How does a small protein grip a surface made almost entirely of charges? This site on ribosome-recycling factor, from the Terrabacteria group, is a helical face where lysines and arginines mingle with acidic residues. A binder side chain reaching for an opposite charge can easily end up beside a like one.

The target sequence: MSEALDTLFKNGTEKMEKAINQLHREFSTVRTGRANPAMLDKVMVEYYGAPTPLKQMAQVTVSEGTSLVIAPFDKSILKEVEKAIIKAELGVAPNNDGVSVRLNFPPLTEEKRKEITKDVKKFGEEAKVQVRNVRRDMTDELKKLEKSENLPEDMVKDNQDKIQKLTDKYTAIIDKEVTEKDKEVMTV

The starting design, a 66-residue minibinder: QRGGLTPSEQRELDRLLRRAREERLSPEGEREIERLAQEVIAAAQQGRDAWDALDALALAIIRHAQ

Folding the sequences together gives this model.
């Protein structure tokens, strides 16, 4: 009885967390006006015949807030590092000086910032749709439990209210994260 | 059921209407936003959850913003 309700809320919460995690992944693809080593998280370099994450084989430092300096621990692979960075299409050409690879990011234009902010807001609204779909699924499952477990009417009503409160919690988290990301994008 | 928007729905509608007034929208966008706003009102009057219409309205404002 209460185990079925506990499972309902556990499963619903996990699905709402997945919507938040997807939002975070989408935000990680959004370029801001600052150089961030996280921009390189997805870059893979051929190392001894295997794709290897760049961050495992190179020191990445931020220079002057707008540049990334990538110094491989093994200098012999510098050209492979450069190739991987070009392949990643980060929007800037790498500058190879024989010791390290440097990425100089130009400032975003106001038009580009508006475009990025539009995407950030869209991602947030889509995440809230996912959260509200979970709420609907939870409400439907609660109605099935009412019939199969013969739950008291008061208990069903209390748990419907709890489902709504859970939903409001996650939509508020999404709104906060969108606001914070918008602020990051607009900061020069 | 209730004949109006919940507090959460009302706050979202107010937010979206404020955003729409601040945006420069195409004539097609203005018509779609008017239609979706009517769907929010209709859902509330029928005692239905208005969130599908509110979500569509939010995305339409973003889509049609210039």
């Amino acid at each position: 009885m209460s185990e079925a309700l506990d499972t309902l809320f556990k499963n619903g919460t996990e699905k709402m967390e997945k919507a938040i995690n997807q939002l975070h992944r989408e935000f990680s693809t959004v370029r801001t006006g600052r150089a961030n080593p996280a921009m390189l998280d997805k870059v893979m370099v051929e190392y001894y015949g295997a794709p290897t994450p760049l961050k495992q084989m190179a020191q990445v430092t931020v220079s002057e807030g707008t540049s990334l300096v990538i110094a491989p621990f093994d200098k012999s692979i510098l050209k492979e590092v450069e190739k991987a960075i070009i392949k990643a299409e980060l929007g800037v050409a790498p500058n190879n000086d024989g010791v390290s690879v440097r990425l100089n990011f130009p400032p975003l234009t106001e038009e580009k910032r508006k475009e990025i902010t539009k995407d950030v807001k869209k991602f947030g609204e889509e995440a809230k749709v996912q959260v509200r779909n979970v709420r609907r699924d939870m409400t439907d499952e609660l109605k099935k439990l009412e019939k199969s477990e013969n739950l008291p009417e008061d208990m069903v009503k209390d748990n419907q209210d709890k489902i709504q409160k859970l939903t409001d919690k996650y939509t508020a988290i999404i709104d906060k994260e969108v606001t914070e990301k918008d602020k990051e994008v607009m900061t020069v | 059921q209730r004949g109006g928007l919940t507090p959460s729905e009302q706050r979202e509608l107010d937010r979206l209407l404020r955003r729409a007034r601040e945006e420069r929208l195409s004539p097609e966008g203005e018509r779609e936003i008017e239609r979706l706003a009517q769907e929010v009102i209709a859902a509330a009057q029928q005692g239905r959850d208005a969130w599908d219409a509110l979500d569509a309205l939010a995305l339409a404002i973003i889509r049609h913003a210039q």

All structures and outcomes here are computed predictions, and none has been checked at the bench. Each candidate applies changes to the current lead, the best binder so far.

Q: What comes of changing Arg19 to Pro in the binder's first helix and Ala65 to Gly in its tail?

A: The ranking holds about level, and the starting design stays. Proline gives up arginine's contact with target Lys121 but also removes a like-charge pairing, so the effects may cancel. Gly65 keeps the backbone hydrogen bond to target Lys118.

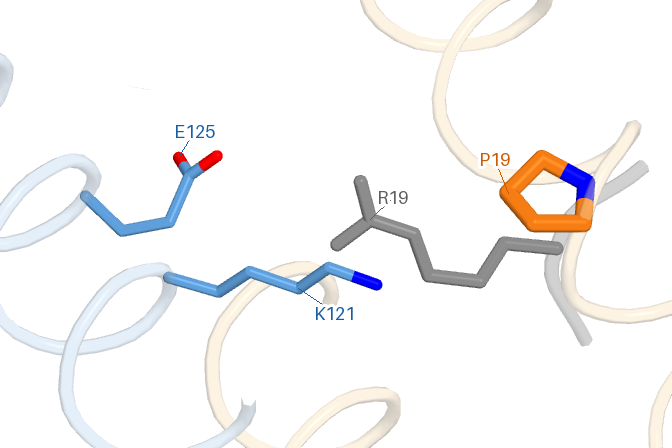
Arg19 to Pro, with the old side chain in gray, the new in orange, and target Lys121 and Glu125 in blue. In every panel, a dashed line is a polar contact in that particular model; the description keeps to bonds found in a majority of the models.

Q: How does Asp55 to Asn, in the third helix, fare?

A: It ranks far worse. Asp55 rests against target Val129 and forms a salt bridge with Arg132, whereas the variant cannot be placed reliably. Asparagine is similar in shape but neutral, which suggests the charge matters.

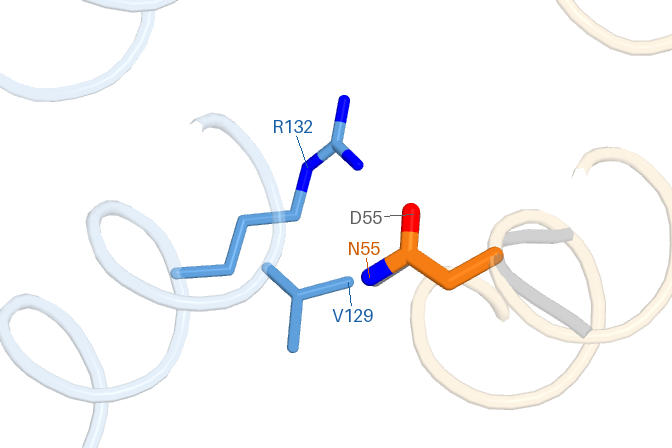
Asp55 to Asn, overlaid on the earlier pose beside target Val129 and Arg132.

Q: What about Trp51 to Arg, a turn away?

A: The predicted effect is strongly negative. Tryptophan lies against target Arg132, and with arginine no convincing binding mode emerges. Replacing a broad ring with a positive charge probably invites repulsion.

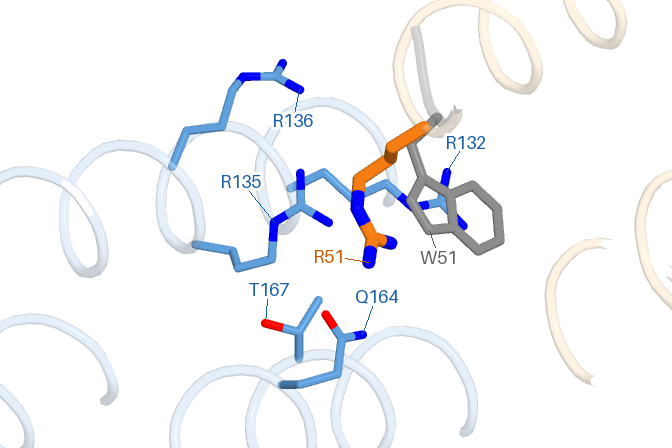
Trp51 to Arg on the earlier pose, near target Arg132, Arg135 and Arg136.

Q: And Ile62 to Thr, late in the third helix, with Ala65 to Gln?

A: This pair underperforms in silico. Ile62 nestles among target Lys118, Lys121, Lys122 and Glu125, and both original residues make backbone hydrogen bonds to Lys118. The candidate's placement is uncertain, though threonine may cover the carbon stems of those side chains less well.

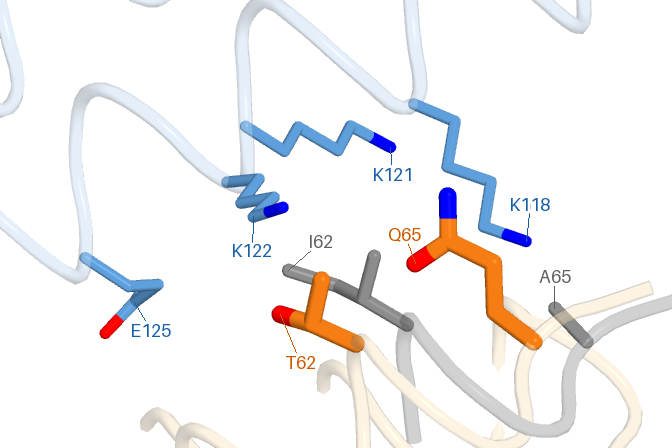
Ile62 to Thr and Ala65 to Gln, with target Lys118, Lys121, Lys122 and Glu125.

Q: What happens with Leu59 to Met in the third helix, plus Ala65 to Ile?

A: The candidate ranks better and becomes the current lead. Leucine only grazes the target, while flexible methionine settles against its Glu125 and Glu126. Ile65 retains the backbone bond to target Lys118. Closer packing is a plausible cause, but neither change is tested alone.

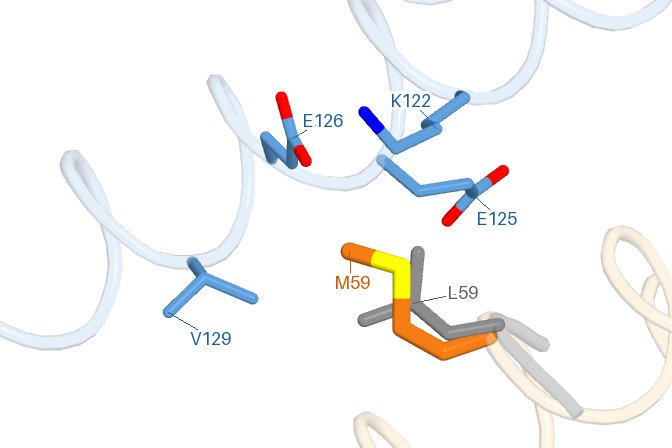
Leu59 to Met among target Lys122, Glu125, Glu126 and Val129.

Q: Next door, what does Ala58 to Gly do?

A: Its predicted effect is positive, and it is carried forward. Alanine presses on target Glu125, which glycine hardly reaches. Meanwhile binder Ile65 gains packing against target Lys118, although binder Glu12 nears the like-charged target Asp175. Losing the methyl group may let the helix seat differently.

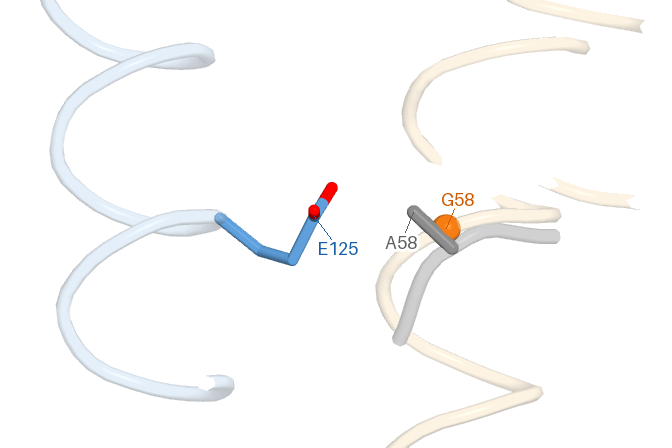
Ala58 to Gly beside target Glu125.

Q: How do Glu23 to Leu, in a loop, and Trp51 to Tyr perform together?

A: They rank far worse. Leucine forfeits a salt bridge to target Lys121, while tyrosine still lies against target Arg132 and Arg135, as tryptophan does. Either the lost charge or the smaller ring could be responsible.

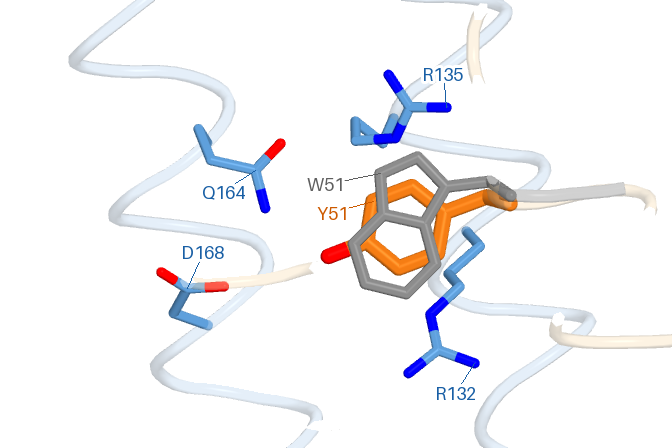
Trp51 to Tyr, with target Arg132, Arg135, Gln164 and Asp168.

Q: What follows from Glu12 to Tyr in the first helix, with Gly58 to Arg?

A: The candidate underperforms badly in silico, with no dependable pose. Tyrosine cannot replace Glu12's salt bridges to target Lys128 and Arg132, and arginine may be too bulky where glycine skims target Glu125.

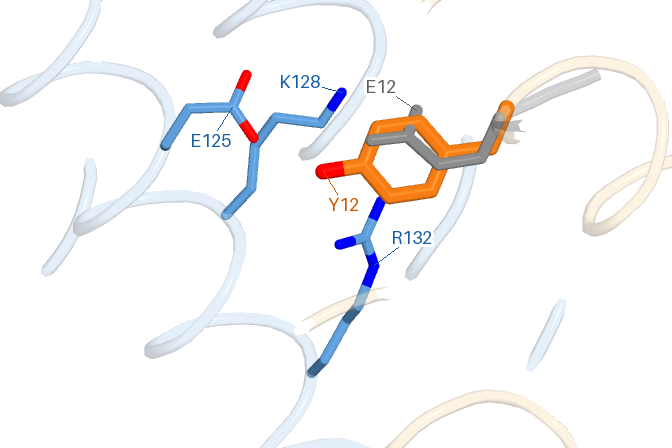
Glu12 to Tyr, superimposed on the earlier pose with target Glu125, Lys128 and Arg132.

Q: What about Ile62 to Asn and Arg63 to Lys, neighbors in the third helix?

A: The predicted effect is sharply negative. Asn62 hydrogen-bonds to the backbone of target Lys122 but loses isoleucine's packing against Lys121, and position 63 loses its faint touch on target Lys118. Binder Arg11's salt bridge to target Asp168 and binder Ile65's backbone bond to Lys118 also vanish. New packing elsewhere apparently cannot compensate.

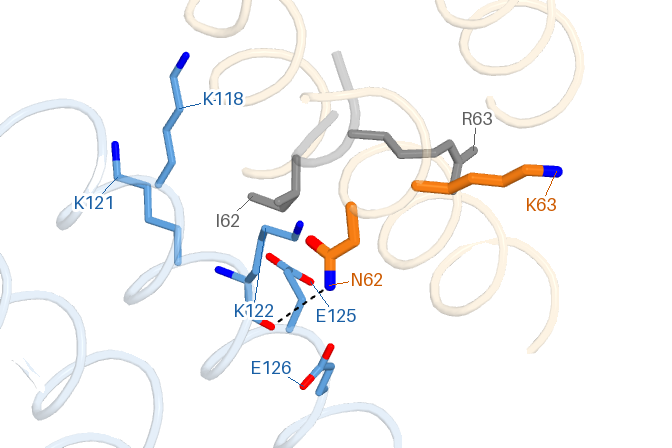
Ile62 to Asn and Arg63 to Lys, facing target Lys118, Lys121, Lys122 and Glu125.

Q: What does the loop change Glu23 to Asn do alone?

A: The predicted effect is neutral, so the current lead stands. The salt bridge to target Lys121 disappears, while binder Arg15 gains packing against target Asp175. That bridge looks dispensable, which casts suspicion on Trp51 to Tyr in the earlier pair.

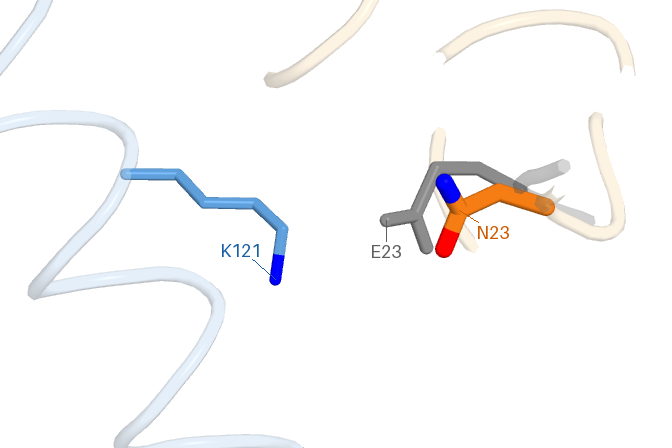
Glu23 to Asn near target Lys121.

Q: How does Met59 to Arg fare alongside Ile65 to Leu?

A: It ranks far worse. Methionine lies against target Glu125 and Glu126, and isoleucine against Lys118. Arginine might seem a natural partner for the glutamates, but the candidate has no trustworthy pose, so contacts cannot explain the drop.

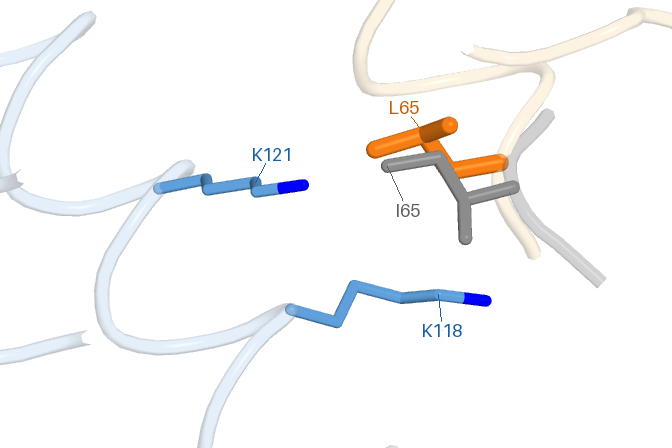
Ile65 to Leu, with target Lys118 and Lys121.

Q: And Asp49 to Ala, in the loop before the third helix?

A: This single change has a large negative predicted effect. It removes the carboxylate that pairs with target Arg135, and the binder's placement becomes uncertain. An acid here may help position the binder at the arginine cluster.

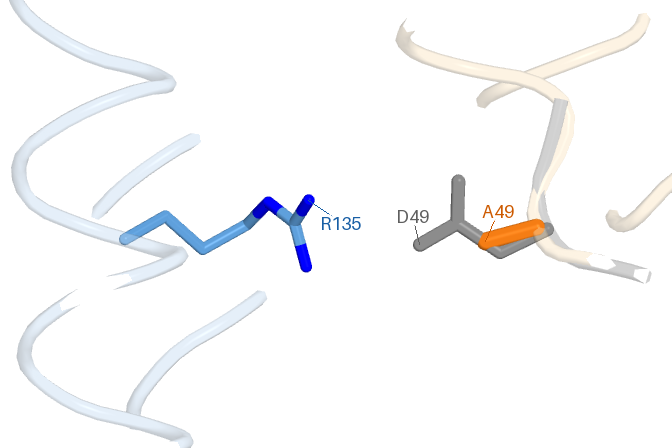
Asp49 to Ala, laid over the earlier pose beside target Arg135.

Q: What results from Asp55 to Glu with Met59 to Ser?

A: The pair ranks far worse, and the binder docks differently. Position 55 leaves target Val129 and Arg132 for Gly91 and Val92, while position 59 leaves target Glu125 and Glu126 for Ile86. Keeping the charge is not enough here, perhaps because glutamate is too long or serine too small.

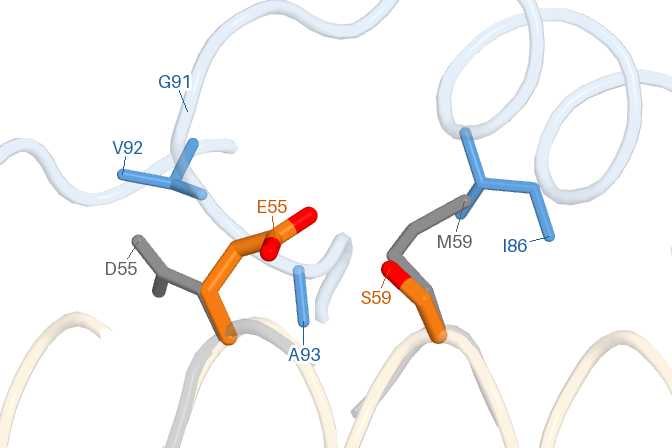
Asp55 to Glu and Met59 to Ser, with the earlier binder overlaid on this candidate's pose near target Ile86, Gly91 and Val92.

Q: What about Arg15 to Ala in the first helix, plus Ile65 to Val?

A: In silico, it underperforms by a wide margin. Alanine cannot make arginine's salt bridges to target Glu125 and Asp175, and valine offers target Lys118 less surface. With no reliable pose, the cause stays open.

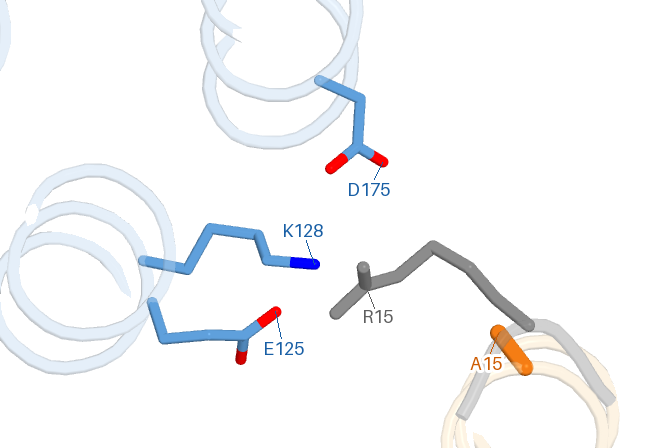
Arg15 to Ala, with target Glu125, Lys128 and Asp175.

Q: How do Arg15 to Phe and Ile62 to Val compare with the current lead?

A: They outperform it in silico, and both are kept. Phe15 trades the salt bridges for packing against target Asp175 and removes a positive charge near target Lys128. Val62 still touches target Lys121 and Lys122 but releases Glu125, and binder Arg63 gains a backbone hydrogen bond to target Lys118. Less repulsion may help, though the credit cannot be divided.

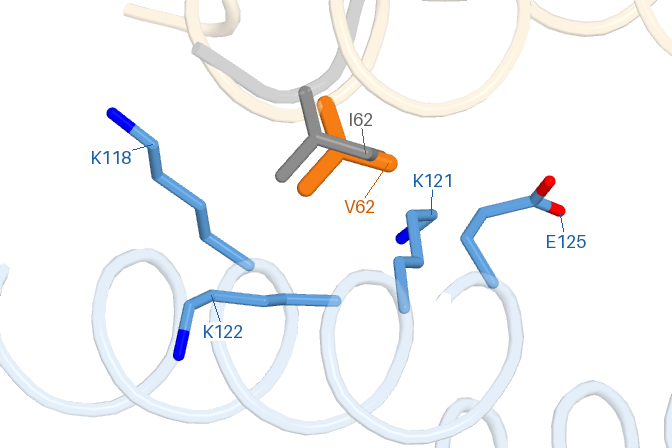
Ile62 to Val among target Lys118, Lys121, Lys122 and Glu125.

Q: What does Glu23 to Asn do in this new setting?

A: The ranking is again essentially unchanged, and Glu23 stays. Its salt bridge to target Lys121 fades to a glancing contact, while binder Ile65 shifts its packing from target Lys118 to Lys121.

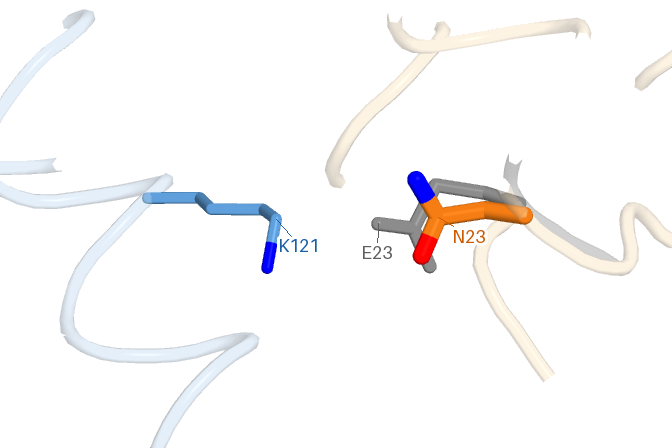
Glu23 to Asn, shown with target Lys121.

Q: And Glu12 to Gln together with Glu23 to Lys?

A: The predicted effect is heavily negative, with no clear docking arrangement. The acids that pair with target Lys128, Arg132 and Lys121 are gone. Since position 23 tolerates asparagine, losing Glu12 is a likely cause, though Lys23 could also repel target Lys121.

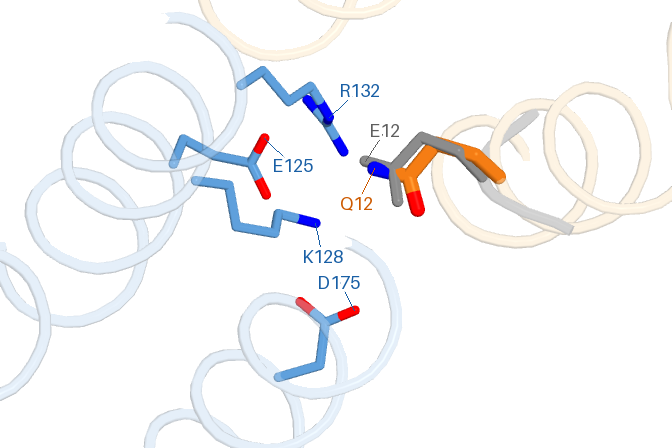
Glu12 to Gln on the earlier pose, with target Glu125, Lys128, Arg132 and Asp175.

Q: What happens with Phe15 to Lys and, in the third helix, Asp52 to Trp?

A: This candidate ranks far worse. Lys15 turns packing against target Asp175 into a salt bridge but brings positive charge back beside target Lys128. Trp52 loses aspartate's bridge to target Arg136 and finds no lasting partner. Either could contribute.

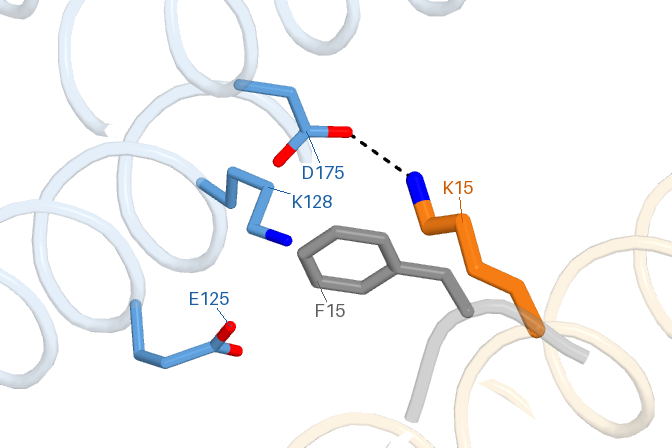
Phe15 to Lys, with target Glu125, Lys128 and Asp175.

The best design overall carries Arg15 to Phe, Ala58 to Gly, Leu59 to Met, Ile62 to Val and Ala65 to Ile. It ranks far better than the start, and its interface is predicted with confidence.

Its sequence: QRGGLTPSEQRELDFLLRRAREERLSPEGEREIERLAQEVIAAAQQGRDAWDALDALGMAIVRHIQ

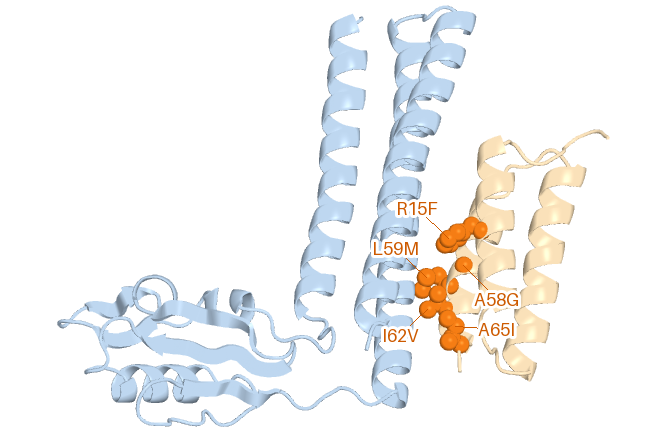
The whole final complex, with the target in pale blue, the binder in pale orange and side chains that differ from the start as orange spheres.

Against this target, the predictions favor binder acids facing the basic cluster: Asp55 at Arg132 and Asp49 near Arg135, although that second bridge is not among the final model's contacts. Paired changes also support Glu12 at target Lys128 and Arg132, and Asp52 at target Arg136. The acid at binder position 23 appears optional.

Around those charges, the predictions favor nonpolar packing from the binder: a broad tryptophan ring at 51, phenylalanine at 15, methionine at 59, and branched side chains at 62 and 65, with glycine leaving room at 58. They argue against neutralizing the central acids, making position 62 polar, or putting arginine at 51, 58 or 59, though of those three only 51 is tested alone.